Q: The target is a DUF7668 domain-containing protein from Thermomonosporaceae, possibly one domain of it.

Target sequence: MLPEEGVNAVRVVVALLVRGDYEELETLTEGRRLSASDMAAALAGHDLLSPPEEAFGELEVTGAEQVSAGGRAFHVAFPLWTARDGRSALTLRLTVTEIMAGVWAADLDGIGP

Starting antibody Fv, numbered sequentially along each chain: VH: EVQLQQSGPELVQPGASVKISCKTSGYTITVFDMHWVKQSHGKSLEWIGGISGSKGKASYKQSFKDKATLTVDKSSSTAYMELNSLTSEDSAVYYCATDIGEYWGQGTLVTVSA VL: DILLTQSPAILSVSPGERVSFSCRASQSVDVALHWFQQRINGSPRLLIEYAFIRYSGIPSRFSGSGSGTDFTLTINSVESEDIADYYCQQSQNTPRTFGSGTKLEIK

Structure prediction before any mutation:
């Protein structure tokens, strides 16, 4: 199970995407997977909405693994909400990793159908 | 743009009930969780409860569980809060707000006269 | 219930000064701490979500920091329109709770 602090990492990423703060997201993820321009391109033509809170309780964990120092990493798929569709087919894919007890970091693996 | 329009002020007698409406525009209520908040004069904000706009499932702060009833009408994109068995301690401004508080209604003043 | 303690109750500053608002939680709320402004006769207005994310349309003079139990809202150069009450709110645990607020006064 992804702990609530890991779910909060997903909430922060989604909030930044909804705000269009792609450069801040790139900084937080150290540019490891998606750049700010990659995020902008993937979301072009979409007007994102903040999702209802129940969406975070229903996020899909697509994989889990142990990492060094006894931490865990979770692969997450999260549907994005758009003004046009509500719950859309556009999916945010993340890896959330426990970097120390109770402290989670996120990497953006991809945004797309 | 999202707007939340609440029903007008209420002056009621002790023991009565009141039903406050919160109509959403811009986006349909089904994309929000709707929360209700009480603010007594000179006091802080107090969360009453929340309701899923899509599923209509409500949760309540324990102290409001027998006082408040939350409902949603998807067809009119309107959330409702009914307060029952009113006393002077229920006199306050009541707000609706989306999710974590991105959008707020203008507030509804409820005054319970002695 | 998670108690949020805001301090001080009143801040009185001159225009252009830097001001900081404190919110301390009785137990960890991780980053699920949000800041609101409420002007006289107005509804609350979201300033900062998830401890540090500025909401759309909020001026860059507002910033937030902290995690766990100790959180700060900062206005780096106060303007006269910032006269208001400021509240923190946690959404980590049900029931959600608010701090008692800090009133900002401008001389």
């Amino acid at each position: 199970m992804l702990p609530e602090e890991g779910v909060n990492a997903v909430r922060v990423v989604v909030a930044l995407l909804v705000r269009g703060d792609y450069e801040e997201l790139e900084t937080l993820t150290e540019g490891r997977r998606l750049s700010a321009s990659d995020m902008a391109a993937a979301l072009a033509g979409h007007d994102l909405l903040s999702p209802p809170e129940e969406a975070f309780g229903e996020l899909e964990v697509t994989g889990a693994e142990q990492v060094s120092a006894g931490g865990r990493a979770f692969h997450v798929a999260f549907p994005l909400w758009t003004a046009r569709d509500g719950r859309s087919a556009l999916t945010l894919r993340l890896t959330v990793t426990e970097i120390m007890a109770g402290v989670w970091a996120a990497d953006l693996d991809g945004i797309g159908p | 743009e999202v707007q939340l329009q609440q029903s007008g002020p209420e002056l009621v007698q002790p023991g009565a009930s009141v039903k406050i409406s919160c109509k959403t525009s811009g986006y349909t209520i089904t994309v929000f969780d709707m929360h209700w908040v009480k603010q007594s004069h000179g006091k802080s904000l107090e969360w009453i409860g929340g309701i899923s706009g899509s599923k209509g499932k409500a949760s309540y702060k324990q102290s409001f569980k027998d006082k408040a009833t939350l409902t949603v009408d998807k067809s009119s994109s309107t959330a409702y809060m009914e307060l029952n068995s009113l006393t002077s301690e229920d006199s306050a401004v009541y707000y609706c707000a989306t999710d974590i508080g991105e959008y707020w209604g203008q507030g509804t003043l409820v005054t319970v006269s002695a | 219930d998670i108690l949020l303690t805001q301090s001080p109750a009143i801040l009185s500053v001159s225009p252009g000064e830097r001001v900081s608002f404190s919110c301390r939680a009785s137990q960890s709320v991780d980053v699920a701490l949000h800041w609101f402004q409420q002007r006289i006769n107005g509804s609350p207005r979201l300033l900062i979500e998830y401890a540090f994310i500025r909401y759309s349309g909020i001026p860059s003079r507002f910033s937030g920091s902290g995690s766990g139990t100790d959180f700060t809202l900062t206005i780096n150069s106060v303007e006269s329109e910032d006269i208001a009450d400021y509240y923190c709110q946690q959404s980590q645990n049900t029931p959600r709770t608010f701090g008692s607020g800090t009133k900002l006064e401008i001389k």

A: All structures and changes in binding here are computed predictions, and none is confirmed by measurement.

Q: If H:Ser54Gly/L:Ile53Tyr goes into the binder, is the complex more or less stable?

A: Much less stable, the prediction says, so the starting antibody remains the working design. H: and L: mark its heavy and light chains, and unprefixed residues are the target's. H:Ser54 in CDR-H2 hydrogen bonds to Glu54, while L:Ile53 in CDR-L2 rests against Val12 and Leu16. Glycine has no hydroxyl to offer, and tyrosine may crowd that hydrophobic helix surface. The variant finds no reliable pose, and either substitution could be responsible.

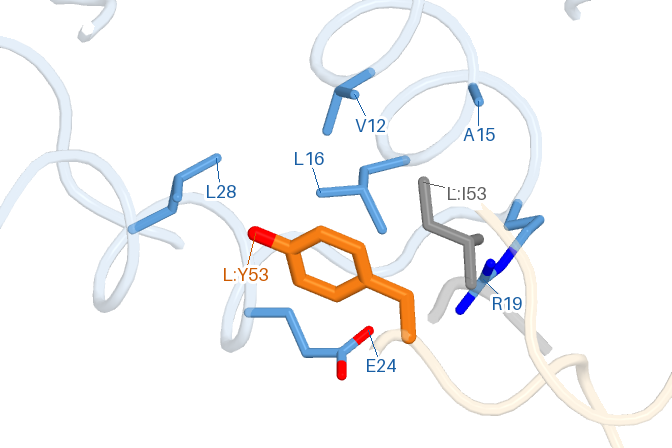
L:Ile53Tyr near Val12, Leu16 and Arg19, with the old side chain gray, the new one orange and target residues blue. Each close-up shows one of several predicted models, with close polar atoms joined by dashes; the description keeps to bonds found in a majority of the models.

Q: Assess whether L:Phe52Ile damages binding.

A: It does; predicted binding suffers badly, and the substitution is dropped. The CDR-L2 phenylalanine lies against Val12, whereas with isoleucine the antibody cannot be placed with confidence. Both are hydrophobic, so the branched shape may suit this spot poorly, though the contacts alone don't explain so large a loss.

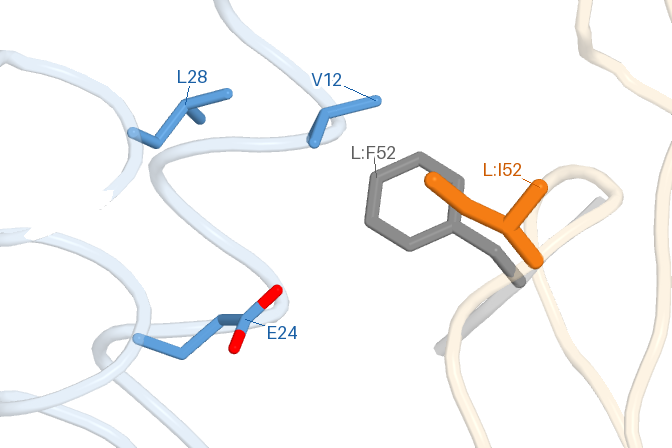
L:Phe52Ile beside Val12, Glu24 and Leu28.

Q: With H:Phe32Ile, is binding tightened or loosened?

A: Tightened, by the look of the model, and this becomes the working design. The CDR-H1 phenylalanine only grazes Pro52, and isoleucine makes no lasting contact. Elsewhere, H:Tyr27 loses touch with Ala83, and H:Asp33 is no longer close to the like-charged Glu54. The benefit may be indirect, through how the loop settles.

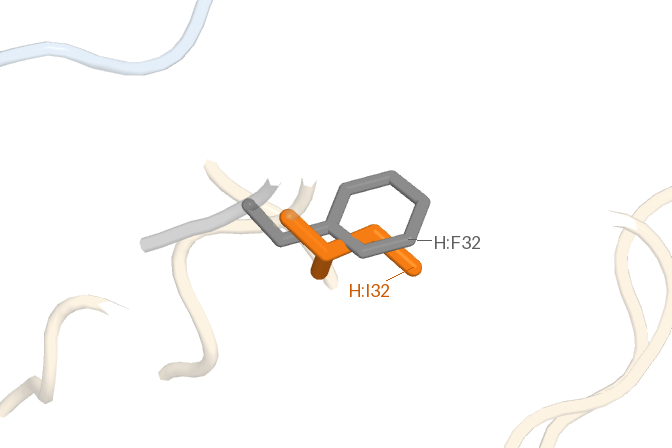
H:Phe32Ile, with no target residue close enough to be drawn.

Q: If H:Val31Arg goes in, is the complex more or less stable?

A: Far less stable in the prediction, so valine stays. This CDR-H1 residue nestles against Leu49 and Trp81 in the target's loops, and the arginine variant has no dependable pose. A long, charged side chain probably suits that hydrophobic patch poorly.

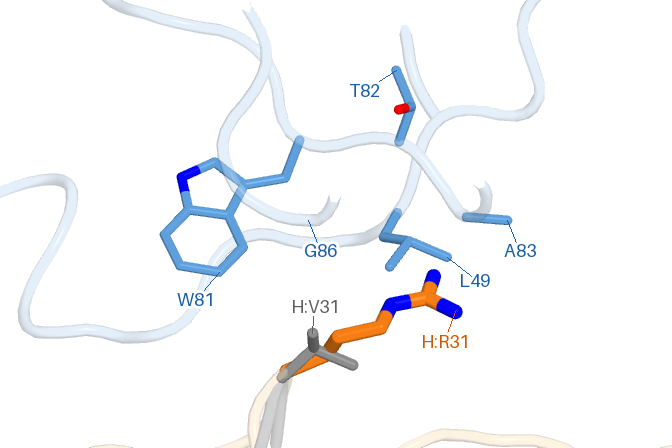
H:Val31Arg laid onto the earlier design's pose, near Leu49, Trp81 and Gly86.

Q: Does H:Thr28Ser damage binding?

A: It doesn't; predicted binding holds steady, and the working design is unchanged. Neither residue keeps a contact with the target from this CDR-H1 position, so the missing methyl group seems to matter little. A hydrogen bond shows up between L:Ser56 and Arg19, without a clear benefit.

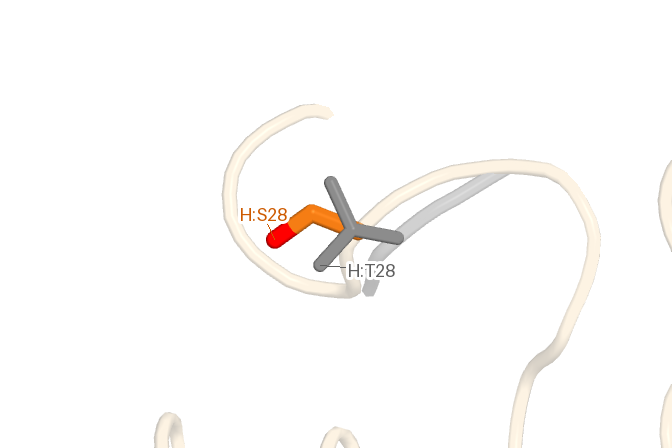
H:Thr28Ser, with no target residue in drawing range.

Q: With H:Asp33Glu/H:Lys55Asp, is binding tightened or loosened?

A: Greatly loosened, according to the model, and the pair is discarded. H:Asp33 in CDR-H1 sits against Pro52 and hydrogen bonds to the backbone of Glu53. H:Lys55 in CDR-H2 touches Glu54 and forms a salt bridge with Glu58. No trustworthy pose emerges afterwards. Glutamate may overreach the backbone bond, and the new aspartate would put negative charge beside an acidic helix, but these effects can't be separated.

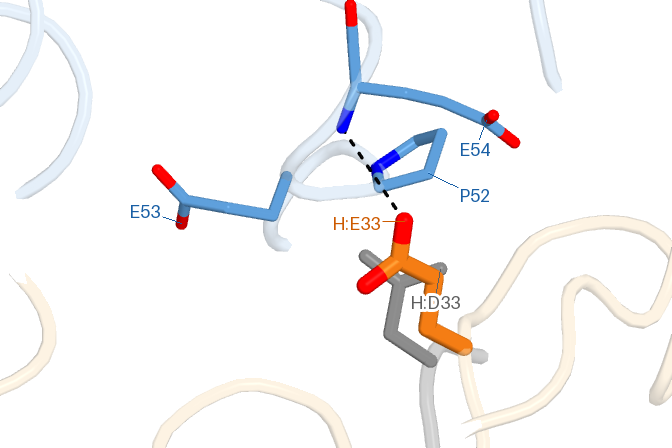
H:Asp33Glu next to Pro52, Glu53 and Glu54.

Q: Would L:Ala32Val/L:Tyr55Phe make the complex more or less stable?

A: More stable, as computed, and both substitutions join the working design. In CDR-L1, alanine has no consistent contact, while the larger valine reaches Asn8. In CDR-L2, phenylalanine lies along Arg19 just as tyrosine does, suggesting that the ring suffices without its hydroxyl. L:Gln92 also gains a hydrogen bond to Glu4. A snugger fit along this helix is plausible, with the credit belonging to the pair.

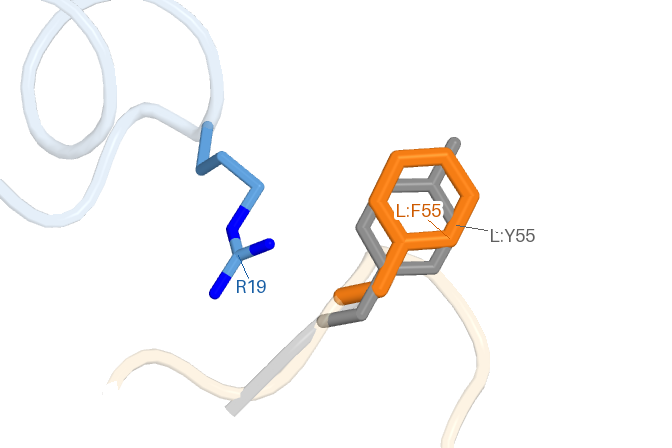
L:Tyr55Phe alongside Arg19.

Q: Assess whether H:Val31Phe/H:Asp99Asn damages binding.

A: It doesn't; predicted binding improves, and both are carried forward. Where valine touches Leu49 and Trp81, phenylalanine keeps Leu49 and extends to Asp85 and Gly86. In CDR-H3, aspartate merely brushes Ser50, Pro51 and Pro52, whereas asparagine hydrogen bonds to the backbone of Ser50. Its amide can donate a hydrogen bond, and it removes a negative charge near an acidic region. Either substitution, or both, could supply the gain.

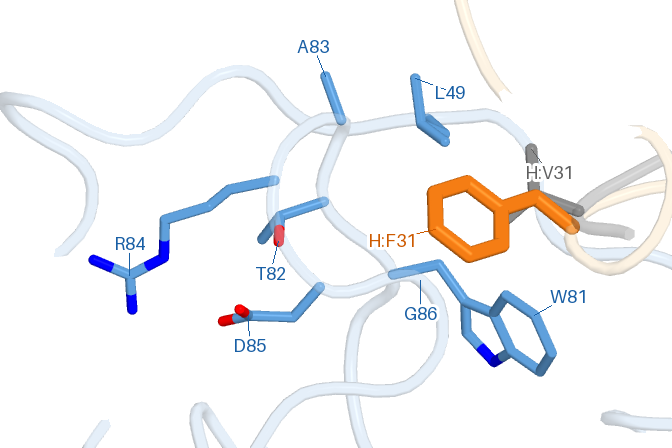
H:Val31Phe among Leu49, Trp81, Asp85 and Gly86.

Q: With H:Phe31Ala/L:Gln92Asn, is binding tightened or loosened?

A: Loosened, judging by the prediction, so neither is kept. Alanine touches Trp81 but gives up the ring's contacts with Leu49, Asp85 and Gly86. In CDR-L3, glutamine hydrogen bonds to Glu4 and Asn8, while the shorter asparagine retains only Asn8. Both substitutions sacrifice reach, and both may contribute.

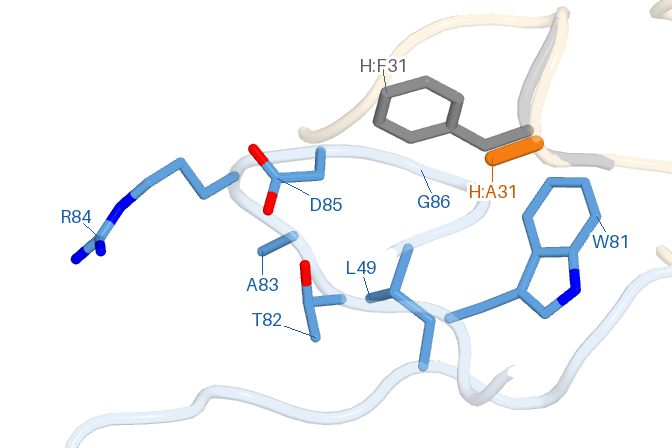
H:Phe31Ala near Leu49, Trp81, Asp85 and Gly86.

Q: If H:Asp33Gly goes in, is the complex more or less stable?

A: Less stable, by the calculation, so aspartate stays. Glycine loses the hydrogen bond to the Glu53 backbone and keeps only a faint touch on Pro52. It also removes the like charge that lies near Glu54 in the working design. The bond and the fit apparently outweigh that repulsion, though glycine may also make the loop floppier.

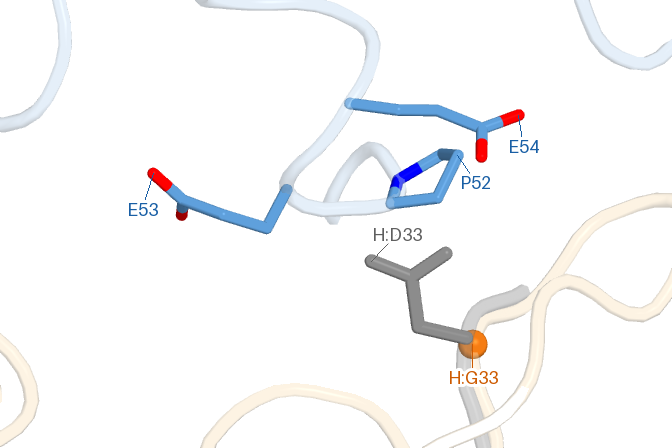
H:Asp33Gly beside Pro52, Glu53 and Glu54.

Q: Does H:Phe31Tyr/H:Lys55Ser damage binding?

A: It doesn't; modelled binding is about level, and the working design stands. Tyrosine keeps the phenylalanine's contacts, adds Trp81 and hydrogen bonds to the backbone of Gly86. Serine gives up the lysine's salt bridge with Glu58 and only skims Glu54, while H:Asp33 gains a hydrogen bond to the Glu54 backbone. Gains and losses may cancel, or each may be small.

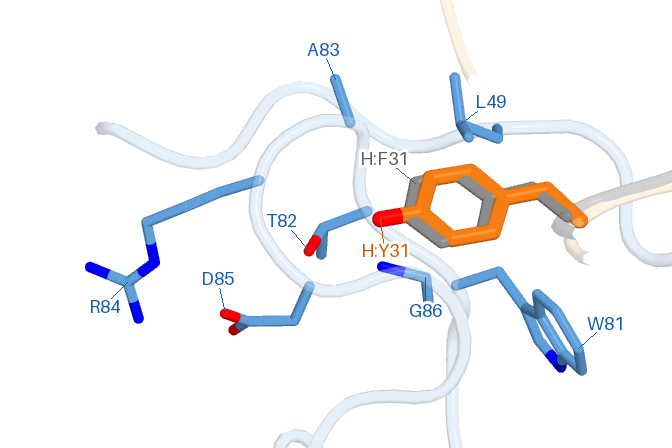
H:Phe31Tyr with Leu49, Trp81, Asp85 and Gly86.

Q: With H:Ile32Val/H:Ile100Val, is binding tightened or loosened?

A: Seemingly neither, in the model, so both isoleucines remain. At H:32, old and new side chains alike just graze Pro52. In CDR-H3, H:Ile100 has no persistent contact, and valine comes only lightly against Glu53, which H:Asp33 now rests on too. Trimming these peripheral side chains appears to cost little.

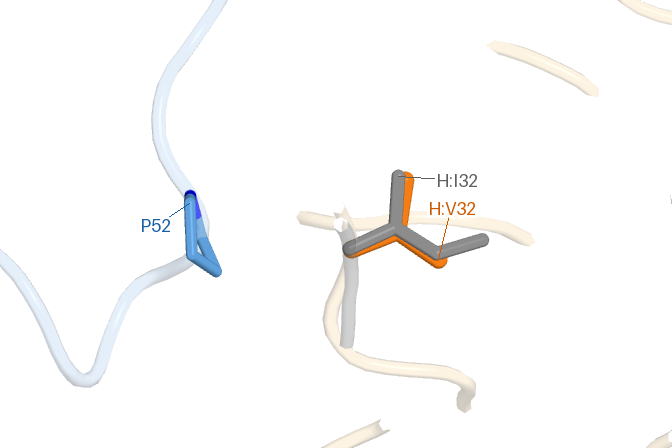
H:Ile32Val close to Pro52.

Q: Would H:Ile32Leu/L:Phe52Asn make the complex more or less stable?

A: About equally stable, as predicted, and the pair is not adopted. Leucine brushes Pro52 as isoleucine does. L:Phe52 by now lies against Val12, Glu24 and Leu28, and asparagine holds none of those contacts. The ring therefore looks dispensable in this design. Isoleucine's earlier cost may reflect its shape or the different surrounding sequence; the contacts don't settle it.

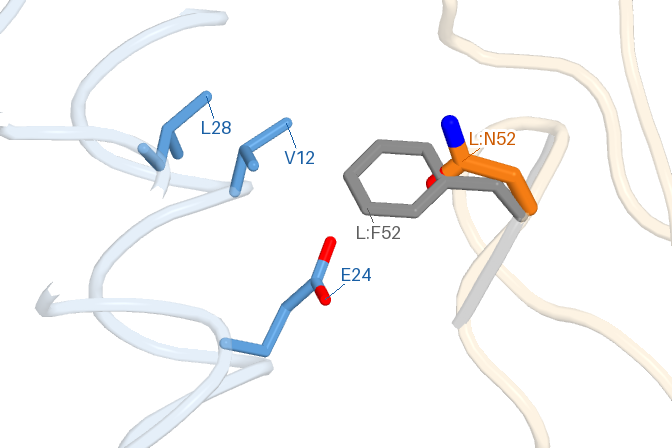
L:Phe52Asn near Val12, Glu24 and Leu28.

Q: Assess whether H:Phe31Val/H:Asn99Ile damages binding.

A: It does; predicted binding suffers, and both are set aside. Valine keeps Leu49 and Gly86 but misses Asp85. Isoleucine leans on Ser50 without the asparagine's hydrogen bond to its backbone. Around Glu54, H:Lys55 gains a salt bridge and the like charge of H:Asp33 is no longer close, but H:Ser52 and H:Ser54 lose their hydrogen bonds. The heavy chain seems to sit differently, and neither substitution can be blamed alone.

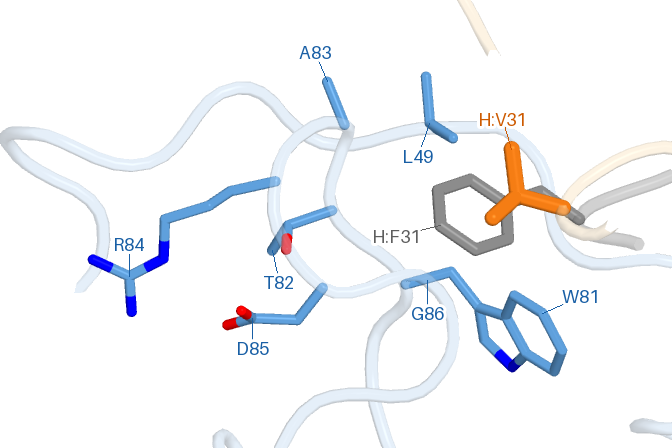
H:Phe31Val among Leu49, Asp85 and Gly86.

Q: With L:Glu49Pro/L:Tyr50Ile, is binding tightened or loosened?

A: Sharply loosened in the prediction, so the working design stays as it is. L:Glu49, a framework residue, forms a salt bridge with Arg19 that proline cannot make. L:Tyr50 in CDR-L2 covers Arg11, Val12 and Ala15, while isoleucine reaches only Arg11. L:Val32 also loses Asn8, and L:Phe55 loses Arg19. L:Arg54 gains a backbone hydrogen bond to Arg19 but brings a like charge close to it. Together, the substitutions appear to unsettle the light chain's hold on this helix.

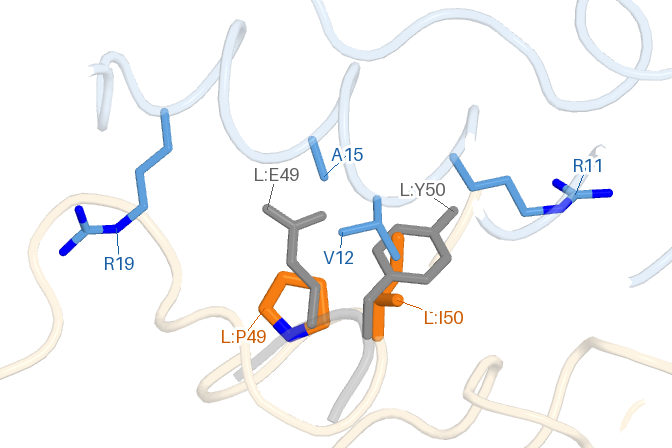
L:Glu49Pro/L:Tyr50Ile facing Arg11, Val12, Ala15 and Arg19.

Q: If H:Phe31Thr/L:Glu49Ala goes in, is the complex more or less stable?

A: Much less stable, the model suggests, and neither is kept. Threonine replaces the ring lying against Leu49, Asp85 and Gly86 with a small polar group, and alanine cannot bridge to Arg19. No credible pose results. Weakening the hold of both chains at once may be the cause.

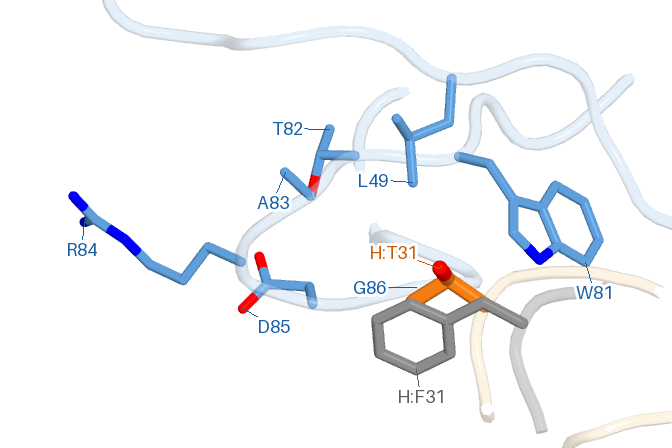
H:Phe31Thr near Leu49, Trp81, Asp85 and Gly86.

Q: Which design is best overall?

A: The working design from round eight, which carries H:Val31Phe/H:Phe32Ile/H:Asp99Asn/L:Ala32Val/L:Tyr55Phe. Its predicted binding is far better than the starting antibody's, and its interface is modelled with confidence.

Final sequences: VH: EVQLQQSGPELVQPGASVKISCKTSGYTITFIDMHWVKQSHGKSLEWIGGISGSKGKASYKQSFKDKATLTVDKSSSTAYMELNSLTSEDSAVYYCATNIGEYWGQGTLVTVSA VL: DILLTQSPAILSVSPGERVSFSCRASQSVDVVLHWFQQRINGSPRLLIEYAFIRFSGIPSRFSGSGSGTDFTLTINSVESEDIADYYCQQSQNTPRTFGSGTKLEIK

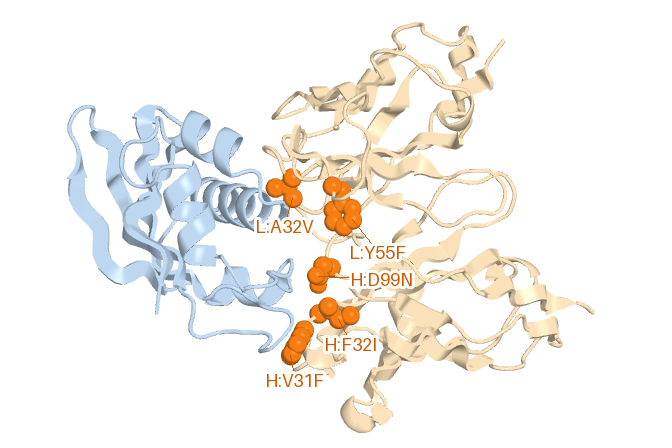
The whole final complex, with the target pale blue, the binder pale orange and side chains that differ from the start as orange spheres.

Q: What does this target want from a binder?

A: For the heavy chain, the predictions favor an aromatic ring at H:31 against Leu49, Asp85 and Gly86, and short polar side chains that bond to the target's backbone: H:Asp33 for Glu53 and H:Asn99 for Ser50. H:Ser52 and H:Ser54 offer hydroxyls to Glu54, and H:Lys55 pairs with Glu58, although serine there is tolerated alongside H:Tyr31. At H:32, an aliphatic side chain is preferred to phenylalanine.

For the light chain, they favor an acid at L:49 and a ring at L:55 for Arg19, with L:Tyr50 and L:Ile53 covering the hydrophobic face around Val12. L:Val32 fits against Asn8, and L:Gln92 has the length to bond with both Glu4 and Asn8.

The clearest things to avoid are arginine at H:31, glycine at H:33 and isoleucine at L:52, each predicted to weaken binding on its own. Small residues at H:31, an acid at H:55 and loss of L:Glu49 also look unfavorable, though that evidence comes only from paired substitutions.